Scientist: The target is a B30.2/SPRY domain-containing protein from Otomorpha.

Target sequence: MQHRTYWSFRGTSLYWHRYEAVHRLSSIPPNSSLRLNLCVSLWSDFCSFTLDPNTVEKYILLSEEGRVATYKRRSQKYPEHPERFEGHPQVLCRERVSGFCYWEVKWSGRIVNVAISYKEVPRKGRTDECGFGRNQQSWKLCCSQQGFSFWHDNSRTDIPIPPGSSSIVGVFVNHRAGRLAFYSVSGDTVTLLHRVKTTFSQPLYPGFWVGDRSSVKICVE

Starting minibinder: FSEEFFELMRQFGEALMNEYGAEEDRLERRQRGGRELSRSEKRALFERLLEERLAEFARRHGLSQEEQDAIRVENRAALEFFVIQ

Computed backbone of the complex, before any changes:
């Protein structure tokens, strides 16, 4: 029985047999986002994330079947929930990061934060303990029109903007080895923005902080 | 390649990257001041672990040469993205 893998990639649809991908990897340029996505798909086809409506803060509209989070100046009508963020315009994904995961997000507008977090992060309040990257429970890449910065435990690292930067950010996690990396994805090119070596002691979930006039989309592969 | 082989490839890649990470950490702790390995040192370490573990894995699972070569190609791509870059 033959298994086929189809995937779509930043507005370009590419359809290959999984078996053909293995034979072609070495002929694809080493920094190519196509080569990266083929490599990741051979390791893990299950880094699929959806935004959890139980966690979403009242000013964030979820759309596109839980793949898009958009800040709205008008409060959305979500039921009260113990897991709902209140204070920070944040949302978590429903699925945890398992094994090796690589995924891409497209952001737009003024400012978004692309994060990973332990589930225990507090939900209620505007304090640092509730904000992604401002505590020991979470890590983030802050993406804005002024550039990128990495945050963990309220410590900020400014990141030089690579030439040709786009609004697509790649995230890699190896949970067991304690590795996290953020990439800028521009056309065919993937460029490292920041790499972290740490220890992850609890399951990790993707999350987002979405600023005024901003939106973020979890890209599907 | 079979679905069984793709699962073996996934298992191998995950184990290799985890072992590489542990060994990288061990070596960096032994360097004075916790110096990060250079790109060439990282590549050499990864390539050594890849070949040692692949030889063992291939014997255990009866992997053909074509299957072993596929594992090499995939893991070298992962090296370039997740370790070296």
């Amino acid at each position: 029985m033959q298994h086929r893998t189809y995937w779509s990639f930043r507005g370009t649809s590419l359809y290959w047999h999984r078996y053909e991908a293995v034979h072609r990897l070495s002929s694809i340029p080493p920094n190519s986002s196509l080569r990266l996505n083929l490599c990741v798909s051979l390791w893990s086809d299950f880094c699929s994330f959806t935004l959890d409506p139980n966690t979403v803060e009242k000013y964030i509209l979820l759309s596109e079947e839980g793949r898009v989070a958009t800040y709205k100046r008008r409060s959305q009508k979500y039921p009260e929930h113990p897991e709902r963020f209140e204070g920070h315009p944040q949302v978590l994904c429903r699925e945890r990061v398992s094994g090796f995961c690589y995924w891409e997000v497209k952001w737009s507008g003024r400012i978004v934060n692309v994060a990973i977090s332990y589930k225990e992060v507090p939900r209620k309040g505007r304090t640092d303990e509730c904000g992604f990257g401002r505590n020991q429970q979470s890590w983030k890449l802050c993406c804005s029109q002024q550039g990128f910065s990495f945050w963990h435990d309220n410590s900020r690292t400014d990141i030089p903007i690579p030439p040709g930067s786009s609004s697509i950010v790649g995230v890699f996690v190896n949970h067991r080895a304690g590795r996290l990396a953020f990439y800028s994805v521009s056309g065919d090119t993937v460029t490292l923005l920041h790499r972290v070596k740490t220890t992850f002691s609890q399951p990790l979930y993707p999350g987002f902080w979405v600023g005024d006039r901003s939106s973020v989309k979890i890209c599907v592969e | 390649f079979s679905e069984e082989f793709f699962e073996l490839m996934r298992q191998f890649g995950e184990a290799l990257m985890n072992e590489y990470g542990a060994e990288e950490d061990r070596l960096e702790r032994r360097q004075r001041g916790g110096r990060e390995l250079s790109r060439s040192e990282k590549r050499a370490l990864f390539e050594r672990l890849l070949e040692e573990r692949l030889a063992e894995f291939a014997r255990r699972h009866g992997l053909s040469q074509e299957e072993q070569d596929a594992i090499r190609v995939e893991n070298r791509a992962a090296l370039e993205f997740f370790v070296i870059q």

Colleague: All structures and effects on binding here come from a model's predictions, with nothing tested experimentally.

Scientist: The first step makes E14→F, A70→W and I84→W in the binder. E14 rests against target F100, while A70 and I84 only graze target V22 and R195. What happens?

Colleague: The variant ranks far worse. It has no reliable placement on the target, so its contacts cannot explain why. Three bulky aromatics may be too much to accommodate.

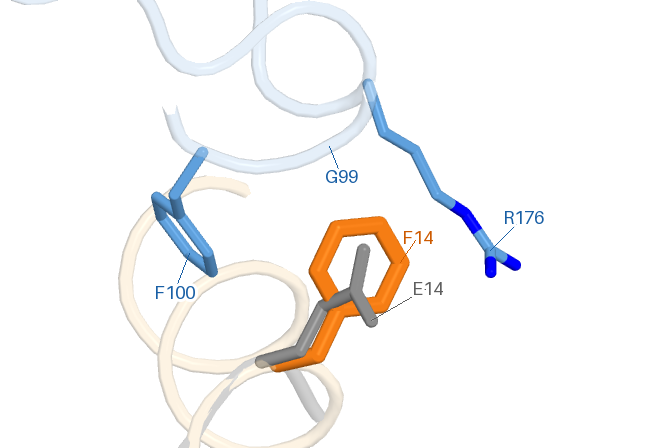
E14→F, overlaid on the starting pose near G99, F100 and R176, with the old side chain gray, the new one orange and target residues blue. Here and below, any dashes link polar atoms that lie close in one sampled model; the text follows the consensus of the predictions, so the two can differ.

Scientist: What about F1→M, E36→D and V83→A? F1 lies against target Y19, V22 and H23, and its backbone hydrogen-bonds to Y19. E36 and V83 just brush target K197 and R195.

Colleague: These are expected to hurt. Among those partners, M1 keeps only side-chain contact with Y19, while D36 and A83 stay marginal. The ring may cover that patch better, though the substitutions are not separated.

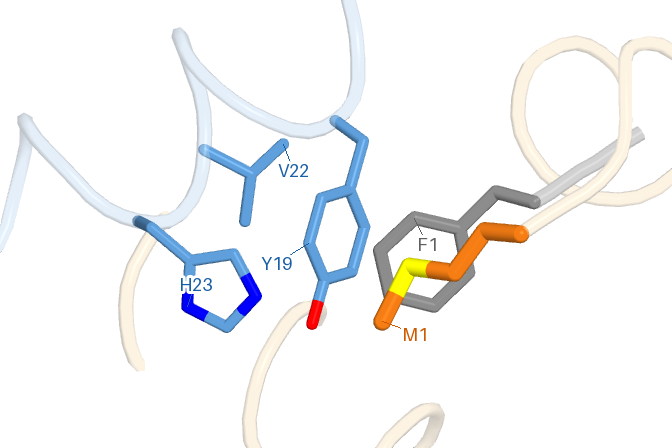
F1→M beside target Y19, V22 and H23.

Scientist: And E14→Q alone, at the position touching target F100?

Colleague: That ranks better and becomes the parent sequence. Q14 stays against F100 and adds a hydrogen bond to the backbone of target W43. The amide can donate a hydrogen bond where a carboxylate cannot, and removing a negative charge near target D45 probably helps too.

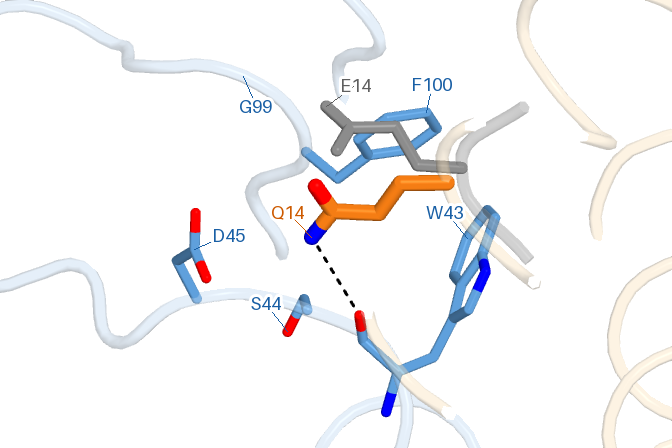
E14→Q with target W43, S44, D45, G99 and F100.

Scientist: Next come E3→Q, R10→E and F82→L. E3 forms a salt bridge with target R18. R10 forms one with target D45, though it sits near the positive R4 and R18. F82 nestles among target L36, W43, F172 and Y183.

Colleague: Predicted affinity falls sharply, and no dependable pose emerges. Removing a charge, reversing another and shrinking a hydrophobic anchor could each contribute.

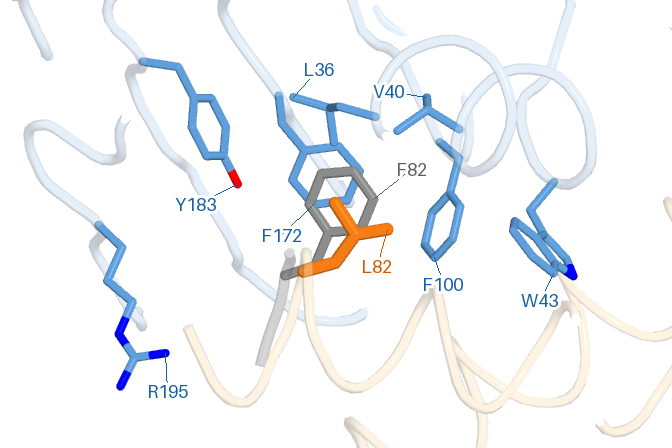
F82→L among target L36, V40, W43, F100, F172, Y183 and R195.

Scientist: Suppose we take Q14→E, E74→F and V83→Y. Q14 has its contacts with target W43 and F100, E74 leans on target L42 and W43, and V83 hardly reaches target R195.

Colleague: The combination ranks worse. F74 contacts target C39, L42, W43 and F46, and Y83 meets F172 and R179 and hydrogen-bonds to N174. But E14 loses the backbone hydrogen bond. Undoing the earlier gain plausibly costs something, so the aromatics cannot be judged individually.

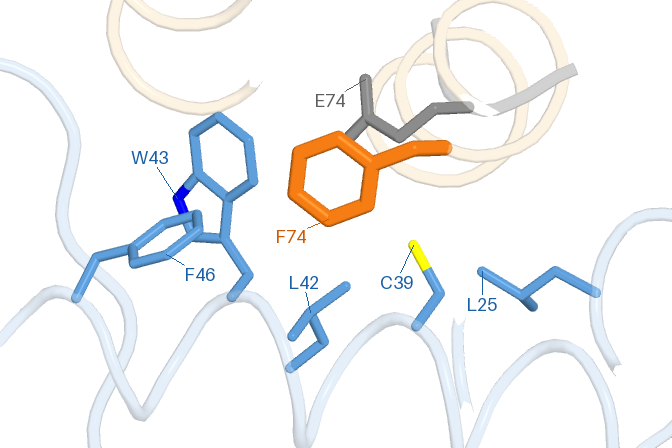
E74→F with target L25, C39, L42, W43 and F46.

Scientist: How about E7→R, R10→I and F81→L? E7 has no lasting target contact, and R10 pairs with target D45. F81 sits against target N31, R35 and L36, with backbone hydrogen bonds to Y183 and R195.

Colleague: They are expected to reduce affinity greatly. The binder shifts, losing the salt bridge between E3 and target R18. R7 finds no partner, I10 meets target F46, and L81 keeps the Y183 bond but moves onto V190. Perhaps the phenyl ring helps hold the binder in register.

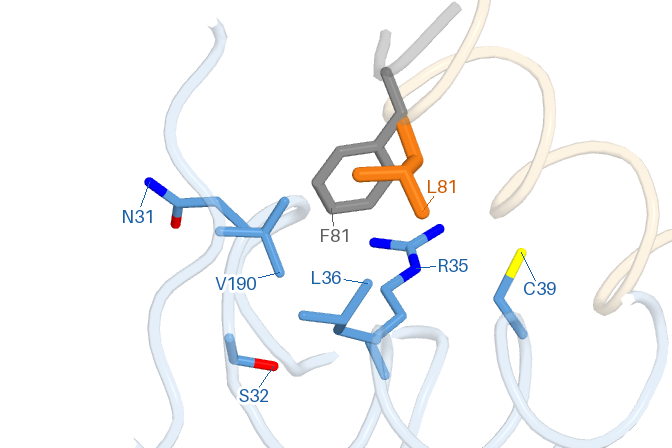
F81→L with target N31, S32, R35, L36, C39 and V190.

Scientist: Now E7→A, E74→V and N75→A. E7 is free of the target, E74 lies on target L42 and W43, and N75 skims W43.

Colleague: This ranks far better, and all three join Q14 in the parent sequence. V74 touches target L25, L42 and W43, A75 settles against W43, and binder M9 now reaches L42 and W43. A7 still has no steady contact. Compact nonpolar side chains likely suit this greasy patch better than polar ones, which must shed water, but no single substitution can take the credit.

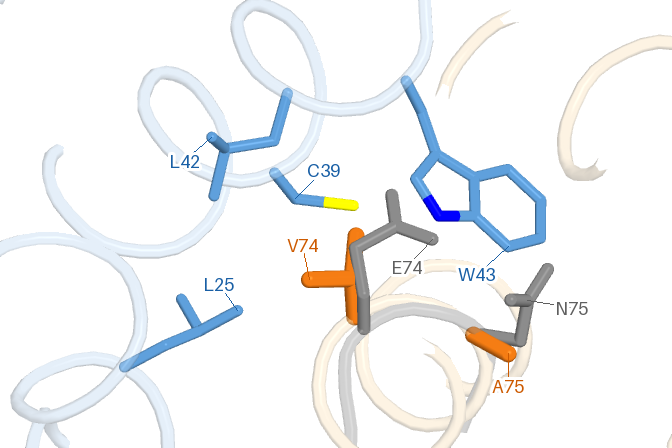
E74→V and N75→A with target L25, C39, L42 and W43.

Scientist: What do F6→M, E28→V and I84→N do? F6 presses against target R18 and L42, E28 pairs with target K197, and I84 has no consistent partner.

Colleague: They are expected to hurt badly. M6 retains R18 but loses L42, V28 gives up the salt bridge, and N84 stays unengaged. Both hydrophobic coverage and charge pairing seem to suffer.

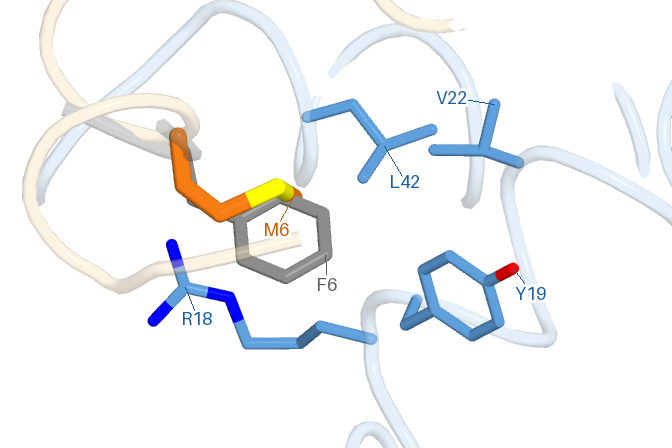
F6→M near target R18, Y19, V22 and L42.

Scientist: Consider Q14→R alone. In this parent sequence, Q14 contacts target F100.

Colleague: The ranking is about the same, so Q14 stays. R14 keeps F100 and adds a salt bridge to target D45. Avoiding a negative charge here may matter more than supplying a positive one.

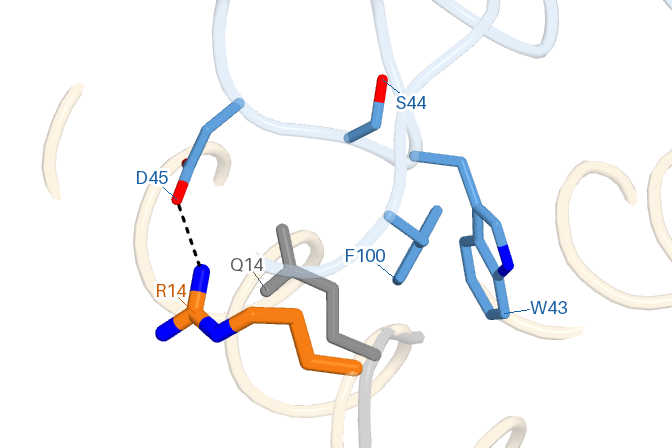
Q14→R with target W43, S44, D45 and F100.

Scientist: And F82→P? The ring sits among target L36, V40, F100, F172 and Y183.

Colleague: A large loss of affinity is predicted. P82 reaches only L36 and F172. Proline probably leaves this hydrophobic pocket underfilled, and it may also distort the end of the binder's third helix.

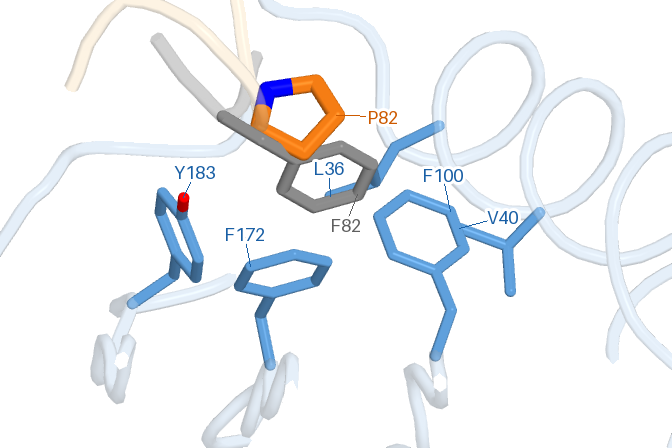
F82→P among target L36, V40, F100, F172 and Y183.

Scientist: What about E24→I, where the glutamate forms salt bridges with target R179 and K197?

Colleague: It ranks far worse. I24 scarcely touches R179, and the binder also loses the bond from G21's backbone to R179 and the salt bridge from E36 to K197. This basic patch apparently needs an acidic partner, which may steady neighbouring contacts too.

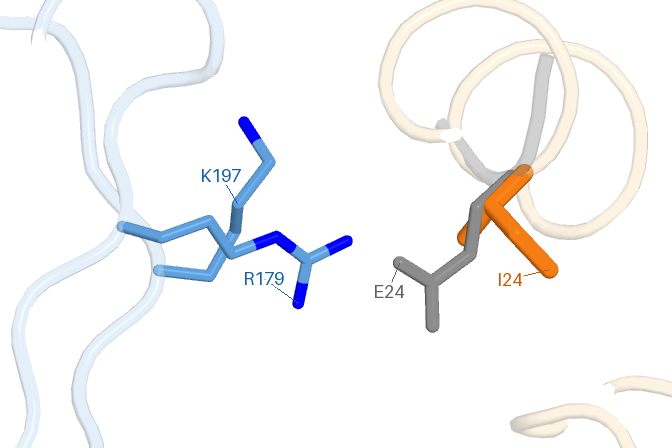
E24→I beside target R179 and K197.

Scientist: Take F6→I, M9→I and F81→W. F6 touches target R18 and L42, M9 covers L42 and W43, and F81 lies along N31, R35 and L36.

Colleague: Together they are expected to hurt considerably. W81 gains a hydrogen bond to the backbone of target P30 but leaves R35. I6 trades L42 for Y19, and I9 only grazes its former partners. The shorter, branched isoleucines may fail to cover the L42 and W43 patch.

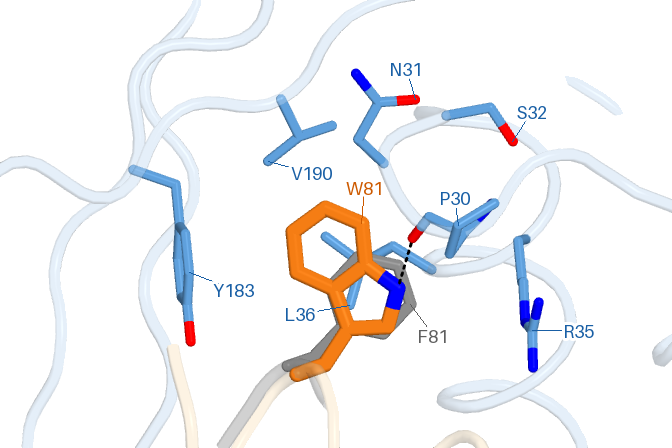
F81→W with target P30, N31, S32, R35, L36, Y183 and V190.

Scientist: How does R10→Q fare? R10 now touches target W43 and S44 and pairs with D45, close to the positive R18.

Colleague: Predicted affinity is essentially unchanged, and R10 is kept. Q10 holds the W43 and S44 contacts and hydrogen-bonds to the backbones of target S41 and S44. Those bonds, plus less repulsion, may offset the lost salt bridge.

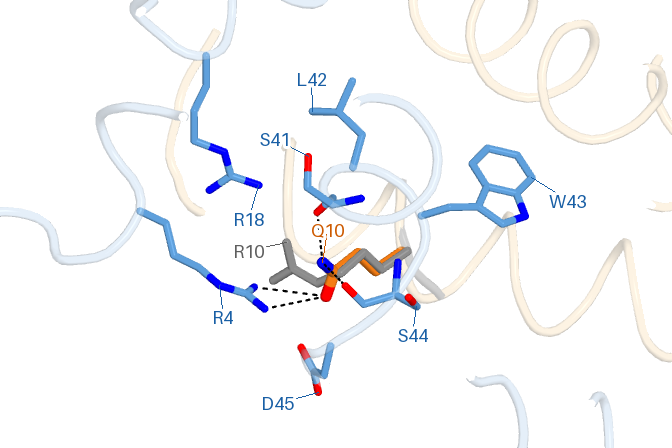
R10→Q with target R4, R18, S41, L42, W43, S44 and D45.

Scientist: Then M9→Q, N18→H and A77→G. M9 covers target L42 and W43, N18 hydrogen-bonds to target N174 and rests on R176, and A77 fits against L25 and C39.

Colleague: That set ranks much worse. H18 switches its hydrogen bond to R176, while Q9 and G77 make only faint contact. Lost nonpolar packing is a likely cause, and glycine may loosen the helix.

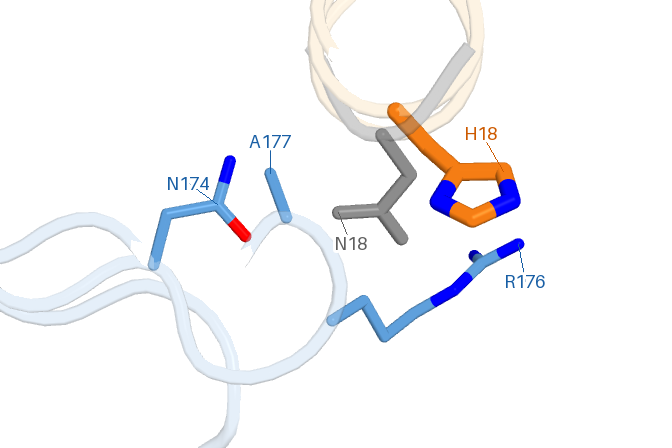
N18→H near target N174, R176 and A177.

Scientist: What of F1→P, N18→D and A75→L? F1 touches target Y19, N18 engages target N174 and R176, and A75 sits on W43.

Colleague: These are expected to reduce affinity. P1 still meets Y19, and D18 keeps its contacts and adds a salt bridge to R176. However, L75 largely leaves W43, as does binder L16, and M9 loses L42. Leucine may be too large for that close fit, though it is not tested alone.

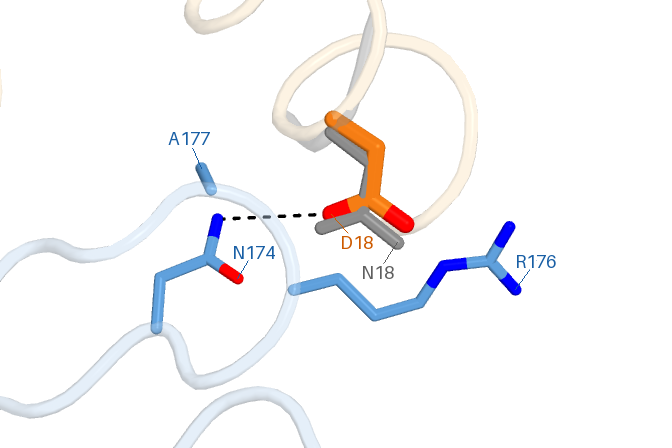
N18→D near target N174, R176 and A177.

Scientist: Which design is best overall?

Colleague: The one carrying E7→A, E14→Q, E74→V and N75→A. It ranks far better than the start and has a confidently predicted interface.

Final sequence: FSEEFFALMRQFGQALMNEYGAEEDRLERRQRGGRELSRSEKRALFERLLEERLAEFARRHGLSQEEQDAIRVVARAALEFFVIQ

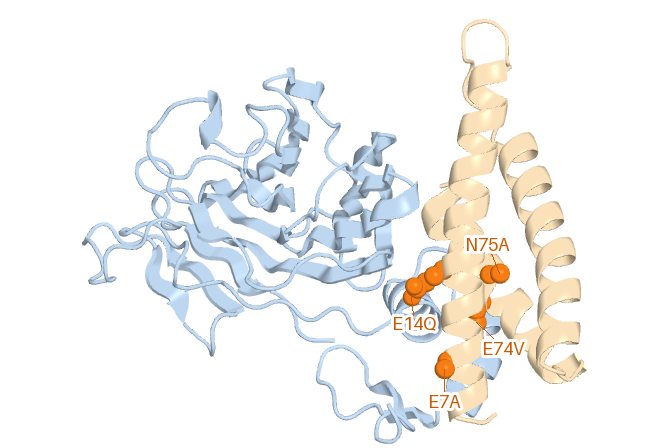
The final complex, with the target pale blue, the binder pale orange and side chains that differ from the start as orange spheres.

Scientist: So what does this target want from a binder?

Colleague: The predictions favor close nonpolar coverage of target L25, C39, L42 and W43, supplied by binder F6, M9 and the compact V74, A75 and A77. They favor phenylalanine at binder 82, in the pocket around target L36 and F172, and probably at 81. Target R179 and K197 call for acidic partners, most clearly binder E24. Binder positions 10 and 14, near target D45, accept glutamine or arginine.

They disfavor glutamate at 14, proline at 82 and isoleucine at 24. The evidence for positions 6, 9, 74, 75, 77 and 81 comes only from combined substitutions, but it suggests avoiding changes that uncover the L42 and W43 patch, even when they add contacts elsewhere.